# Minibinder design against a Rhodocyclales glutamine amidotransferase domain-containing protein

Target sequence: MGGPMSVNDDLPWIPPLLALIRQAVASDIPVIGHCLGGQLMSKALGGTVGANPVKEIGWGDVRITDADAARSWLGDTTQPMLAFHWHGETFTLPPGATRLLDSAFCVNQVYVLNDRHIGMQCHVEMTPELVASWCDNGADEIATSDSPGVQSPDAIQADLPARIARLHELADKIYSRWIQGLRK

Starting binder, 71 residues: DDDVQAGIHLLAGFDEKAVRNAAKWLARIIKRDGDDDDDYRILVIQIDDDDDDDDNVRVYVFDRDGLRFIR

Folding the sequences together gives this model.
Amino acid sequence: MGGPMSVNDDLPWIPPLLALIRQAVASDIPVIGHCLGGQLMSKALGGTVGANPVKEIGWGDVRITDADAARSWLGDTTQPMLAFHWHGETFTLPPGATRLLDSAFCVNQVYVLNDRHIGMQCHVEMTPELVASWCDNGADEIATSDSPGVQSPDAIQADLPARIARLHELADKIYSRWIQGLRK
Amino acid sequence: DDDVQAGIHLLAGFDEKAVRNAAKWLARIIKRDGDDDDDYRILVIQIDDDDDDDDNVRVYVFDRDGLRFIR
Repeated sequence: MGGPMSVNDDLPWIPPLLALIRQAVASDIPVIGHCLGGQLMSKALGGTVGANPVKEIGWGDVRITDADAARSWLGDTTQPMLAFHWHGETFTLPPGATRLLDSAFCVNQVYVLNDRHIGMQCHVEMTPELVASWCDNGADEIATSDSPGVQSPDAIQADLPARIARLHELADKIYSRWIQGLRK
Repeated sequence: DDDVQAGIHLLAGFDEKAVRNAAKWLARIIKRDGDDDDDYRILVIQIDDDDDDDDNVRVYVFDRDGLRFIR
């Protein structure tokens, strides 16, 4: 669940975390970020965070935008892949980054920097229990949203085992490649 | 330690279950694809936005011994 927080808020933990991310990237220490984490990475590294054209909540396909990056990070895979979404804001690509994935409602779903760091707007780490929990906790947000990118709780939980399996295919590829960067 | 392989994993808007599930995933992949003799240390940073508390950030260390909360 994305919550009401923005990386642009005046919160005391944000400047130190941005500095940590910058230090890690400068030292070639691999960084991976999900949703707000991907936005924090972008802001730390020279990008910006702002409103996405529409709110996106639920399952959505993601598609490869750079063949060389996809070969490096995803190997041989069948498009489209499936990801889980819960966000109203998005990031621009930080300078030097390559866009890996996009979606119909969000141009910048995943980016890679220095072939080592990966920032994601989508969620690949969901479990059936997390999806159910987020639907419960976010029911009011869903009910009050008038967006073509927002799915109902029933729609989100439909066919969940198959959707989770597809999601985890994507997650496995991303994590497997990111872990290889730890060894260098 | 010169042999420690470091990484930073950023999770946002999640509860403790999400952090533990991510750690299980990392452990499985490291065991399958990695050299089990390598030392690694992954800093897992959980950002919690539903709390009135000023402390919106929880930090964990994930290594061969598992996931440990440190602040």

All structures and effects described here came from computational prediction, and none was measured.

## Step 1: H9N/F14Y/R32K

With H9N/F14Y/R32K, the binder likely ranked alongside the starting design, which remained the template. In the binder's first strand, Asn9 reproduced the hydrogen bonds from His9 to target His34 and Tyr175. Loop residue Tyr14 kept target Trp134 but lost His123 and Glu125, while Lys32 in the helix gave up the salt bridge to target Asp172. Those losses were apparently cheap or offset elsewhere.

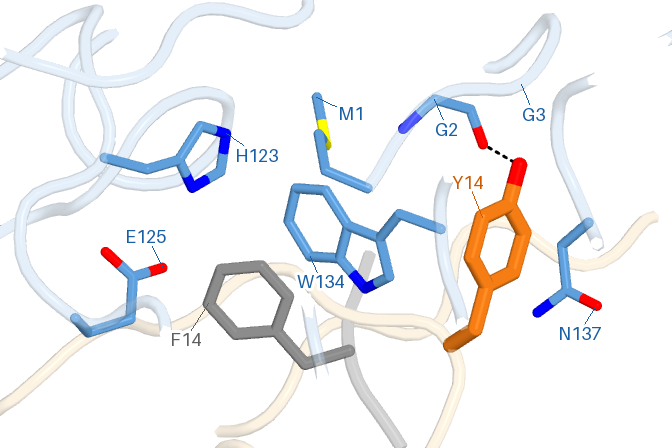
F14Y near target His123, Glu125 and Trp134, with the old side chain gray, the new one orange and target residues blue. Here and below, any dashes link polar atoms that lie close in one sampled model; some don't hold up in repeat predictions, and the text doesn't count them.

## Step 2: R28N

After R28N, predicted affinity stayed put, and the template was unchanged. Arg28 in the binder's helix had formed a salt bridge with target Asp172, whereas the shorter, neutral asparagine made no lasting contact. The bridge seemed dispensable, perhaps because binder Arg32 had also paired with that carboxylate.

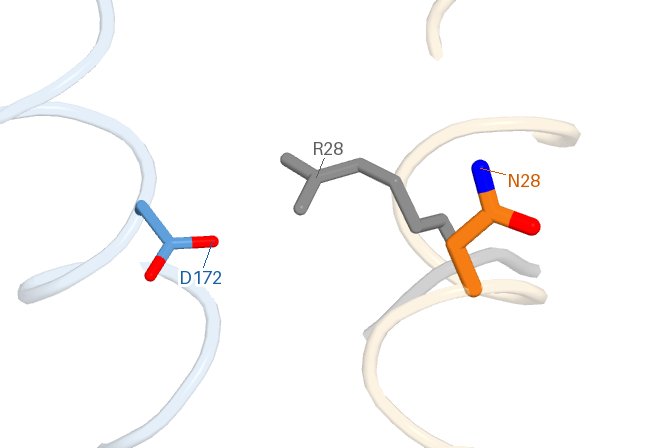
R28N with target Asp172.

## Step 3: W25R

The W25R variant was predicted to perform better and became the template. Trp25 in the binder's helix had rested against target His168, Ala171 and Tyr175, and arginine kept the last two. Binder Ile47 gained target Leu17, while Arg32 lost its salt bridge. These contacts did not explain the gain, although a positive charge may have suited the nearby target Glu125 and Asp172.

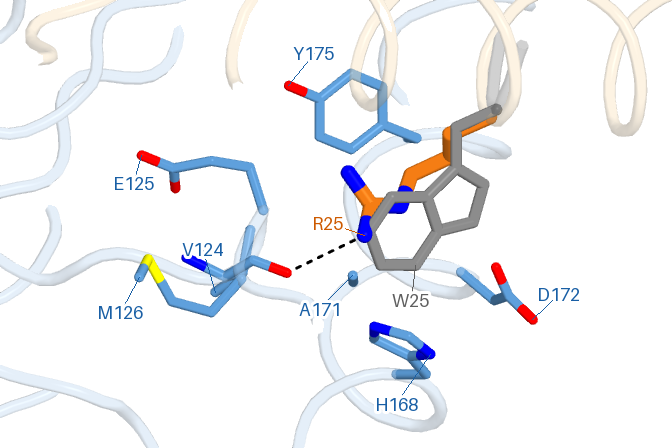
W25R among target Glu125, His168, Ala171, Asp172 and Tyr175.

## Step 4: I45P

The modelled interaction suffered badly with I45P, and the substitution was dropped. Proline still touched target Leu17, as Ile45 had from the binder's second strand, but binder His9 lost its contacts with target Tyr175. Proline lacks an amide hydrogen and restricts the backbone, so it may have distorted the binder's sheet.

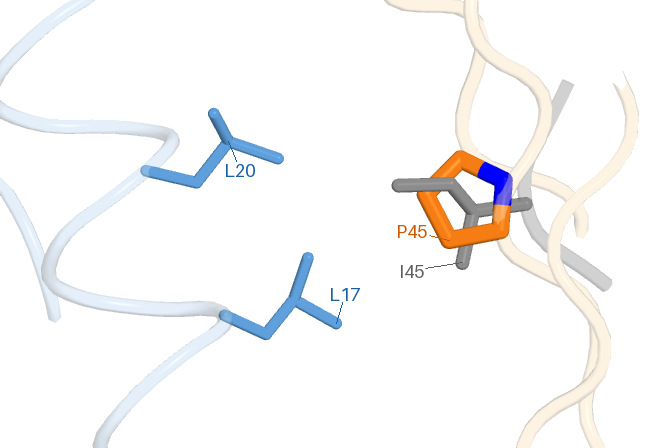
I45P beside target Leu17 and Leu20.

## Step 5: F14Q

The predicted affinity of F14Q came out even with the template, which was retained. The binder's Phe14 had leaned on target Trp134, and glutamine found no stable partner. An aromatic ring in this loop therefore appeared to add little.

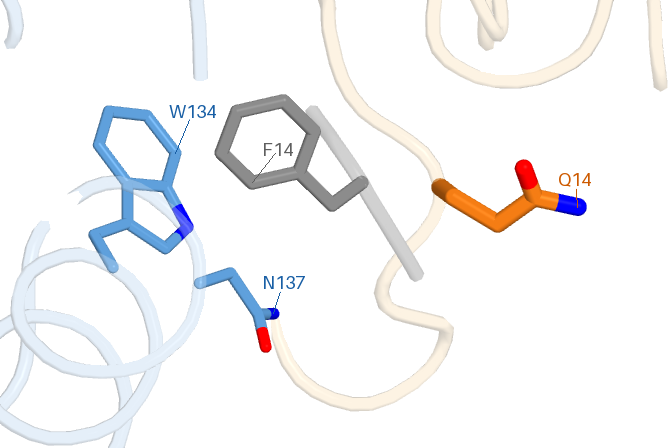
F14Q near target Trp134 and Asn137.

## Step 6: K17Y/I42M/D49Y

With K17Y/I42M/D49Y, the binder likely ranked far below the template, and the set was discarded. Tyr17 in the helix gained a contact with target Glu129. In the second strand, Met42 kept target Trp178 but lost Leu182, and loop residue Tyr49 only grazed target Pro4, Met5 and Leu36, where aspartate had sat against Met5. Binder Leu26 also lost target Ile179. Weaker hydrophobic packing was a plausible cause, but no single substitution could be blamed.

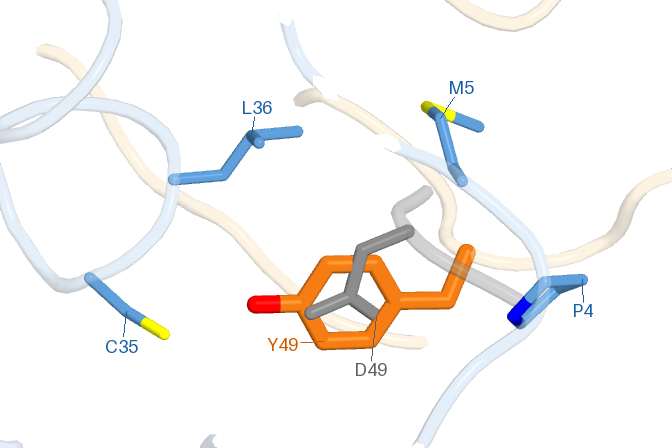
D49Y near target Pro4, Met5 and Leu36.

## Step 7: I47M

Following I47M, expected affinity held level, and the template stayed. From the binder's second strand, methionine covered the same target residues as isoleucine: Trp13, Leu17, Leu36 and Leu40. This greasy patch seemed to accept either a branched or a flexible nonpolar side chain.

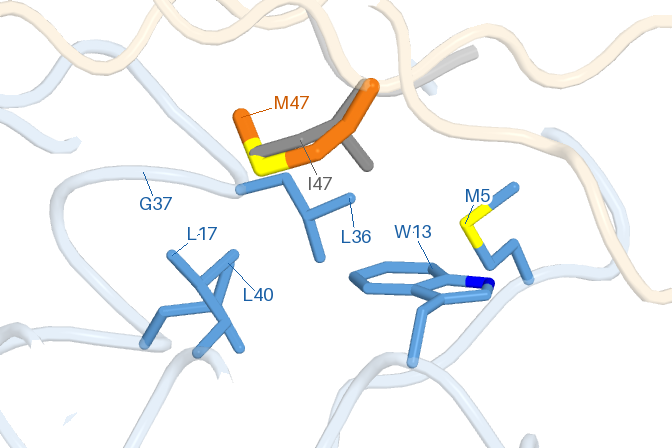
I47M with target Trp13, Leu17, Leu36 and Leu40.

## Step 8: D15N/N21H/L26N

The D15N/N21H/L26N variant performed worse than the template in the prediction and was not kept. Binder Asn15 brushed target Leu130 and His21 met target Thr127, much like their predecessors. In the helix, Asn26 kept target Ile179 but lost Tyr175. Placing a polar amide against that hydrophobic surface may have been costly, though L26N was never tested alone.

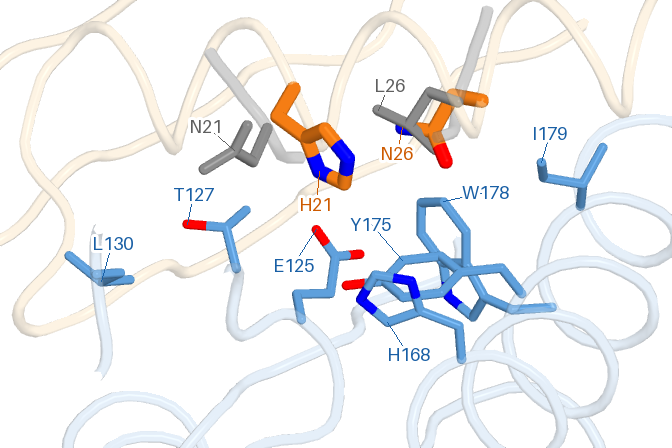
L26N and N21H with target Thr127, Tyr175 and Ile179.

## Step 9: A22L

The predicted interaction benefited from A22L, which was carried forward. Ala22 in the binder's helix had made no persistent contact, whereas leucine reached target Tyr175. Binder His9 meanwhile switched its hydrogen bond from that tyrosine to target His34. The larger nonpolar side chain probably filled spare room beside the aromatic ring.

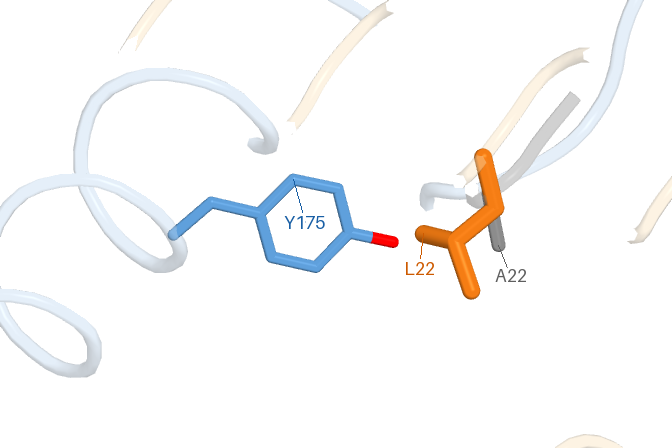
A22L beside target Tyr175.

## Step 10: I29L

The computed affinity of I29L came out behind, so isoleucine stayed. Ile29 in the binder's helix had fitted against target Asp172, Tyr175, Ser176 and Ile179. Leucine lost Ser176, and binder Ile47 lost target Leu17. Since the two side chains are isomers, the difference probably lay in shape.

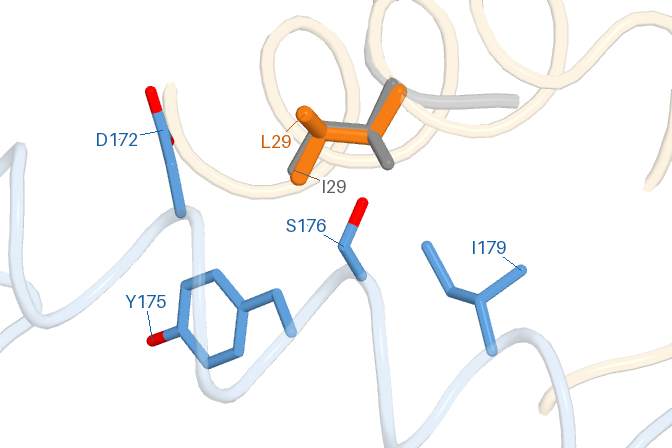
I29L against target Asp172, Tyr175, Ser176 and Ile179.

## Step 11: I8F

With I8F, the binder likely ranked below the template, which was kept. In the first strand, Phe8 preserved the backbone hydrogen bonds to target Pro30 and Ile32 and the packing on Leu20 and Val31, and it added Ala24. However, binder Leu10 lost target Gly37 and Leu11 lost target Glu125. The bulky ring may have shifted the strand enough to outweigh its extra reach.

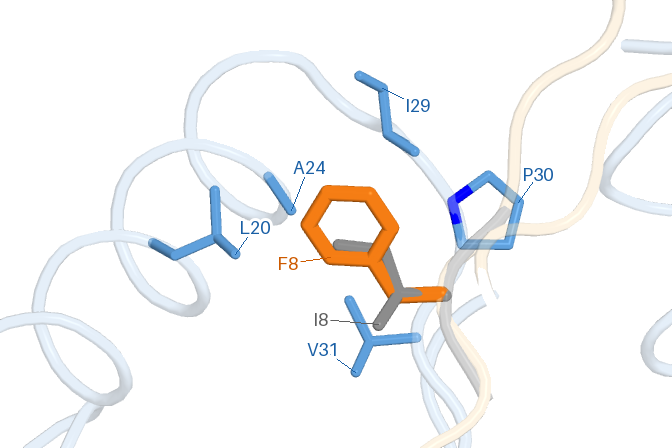
I8F among target Leu20, Ala24, Pro30 and Val31.

## Step 12: A6I/D49S/N56R

Under A6I/D49S/N56R, predicted affinity decreased, and the set was dropped. Binder Ile6 settled against target Ile29 and Ser49 against target Met5, where the earlier residues had made only glancing contact. Loop residue Arg56 lost the packing that asparagine had made on target Trp13. That loss could have mattered, but its effect was not isolated.

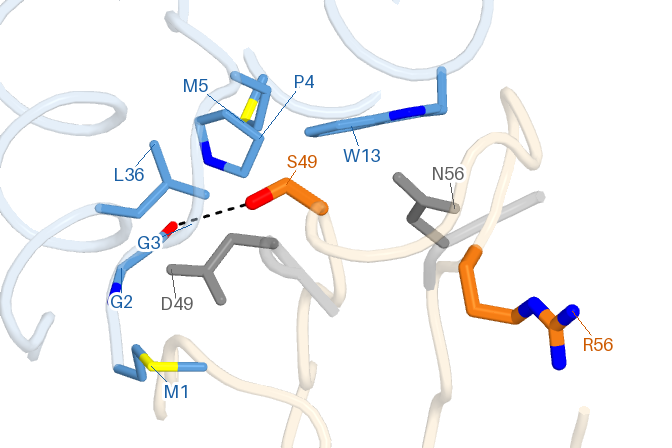
D49S and N56R near target Met5, Trp13 and Leu36.

## Step 13: L10I/R25I/D35E

The L10I/R25I/D35E variant was expected to perform worse than the template and was set aside. Binder Ile10 kept its backbone pairing but no longer reached target Met41. In this template, Arg25 had formed a hydrogen bond to target His168 and a salt bridge with Asp172, neither of which isoleucine could supply. Loop residue Glu35 lost the salt bridge from Asp35 to target Arg183. Any of these losses could have contributed.

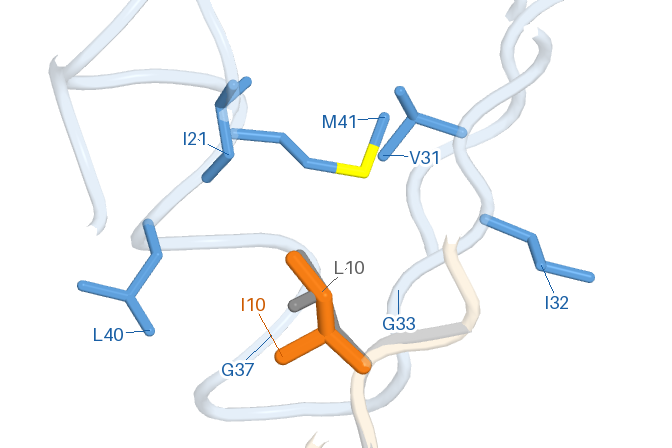
L10I with target Ile21, Gly37 and Met41.

## Step 14: L11V/D33L/D49R

The modelled interaction benefited from L11V/D33L/D49R, and this variant became the template. In the binder's helix, Leu33 traded aspartate's hydrogen bond to target Ser176 for packing on Ile179 and Gln180. Loop residue Arg49 reached target Met1, while the smaller Val11 lost target Glu125 and only skimmed His34. Binder Leu10 also gained target Leu17, and the Gly13 backbone formed a hydrogen bond with target Trp134. Added nonpolar contact may have helped, but the credit belonged to the set.

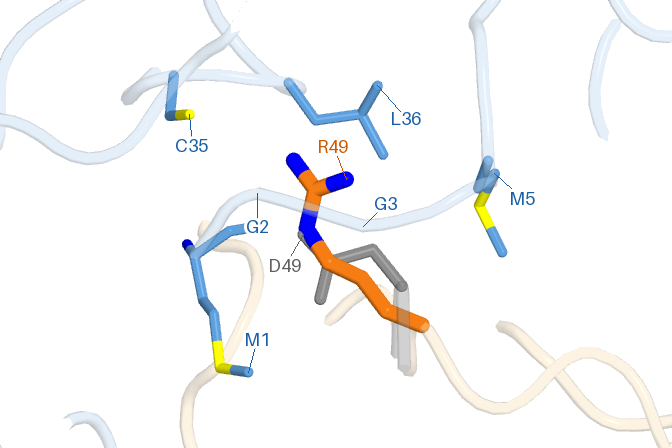
D49R near target Met1, Met5 and Leu36.

## Step 15: L10A

The predicted affinity of L10A came out far behind, and the template stood. Binder Leu10 had filled a pocket lined by target Leu17, Ile21, Gly33, Gly37 and Met41. Alanine lost all of that packing while retaining the backbone hydrogen bonds to target Ile32 and His34. Strand pairing alone was apparently unable to compensate for an empty pocket.

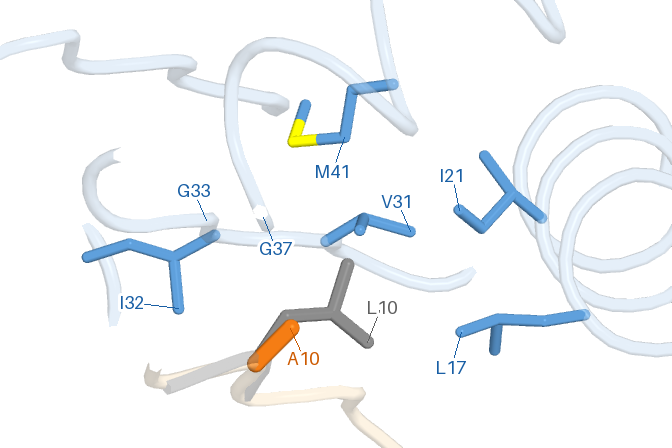
L10A among target Leu17, Ile21, Gly33, Gly37 and Met41.

## Final design

The best design came from step 14. It carried L11V/A22L/W25R/D33L/D49R and was predicted to bind far better than the starting design, with a confidently modelled interface.

Final sequence: DDDVQAGIHLVAGFDEKAVRNLAKRLARIIKRLGDDDDDYRILVIQIDRDDDDDDNVRVYVFDRDGLRFIR

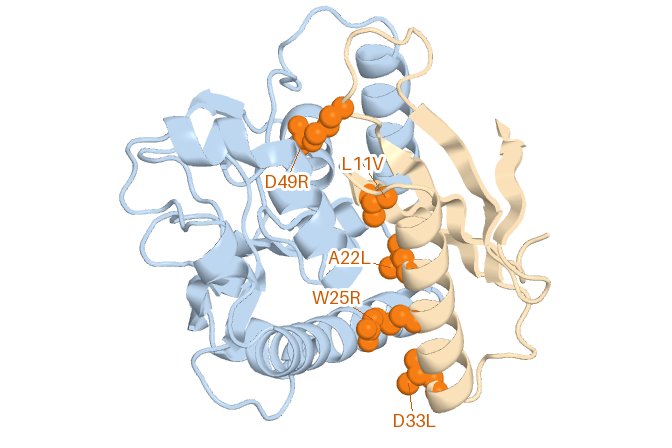
The final complex, with the target pale blue, the binder pale orange and side chains that differ from the start as orange spheres.

## What the predictions favored

The predictions favored a binder strand paired with the target backbone at Pro30, Ile32 and His34, and anchored by aliphatic side chains. Binder Leu10 had the strongest support, filling the pocket around target Ile21 and Met41, and isoleucine was preferred to phenylalanine at position 8. In the second strand, binder Ile42 covered target Trp178 and Leu182, Ile45 covered Leu17, and position 47 accepted isoleucine or methionine against target Trp13 and Leu36.

Along the target helix bearing Tyr175 and Ile179, the models favored a nonpolar binder face, with Leu22 and Ile29 each supported by a single substitution, and Leu26 and Leu33 only by combined ones. Arginine was favored at binder position 25, where it finally formed salt bridges with target Glu125 and Asp172. The binder's ring at position 14 and charge at 28 appeared optional.

The predictions argued against emptying the pocket at binder position 10, putting proline in the strand at 45, adding aromatic bulk at 8 or changing the branching at 29.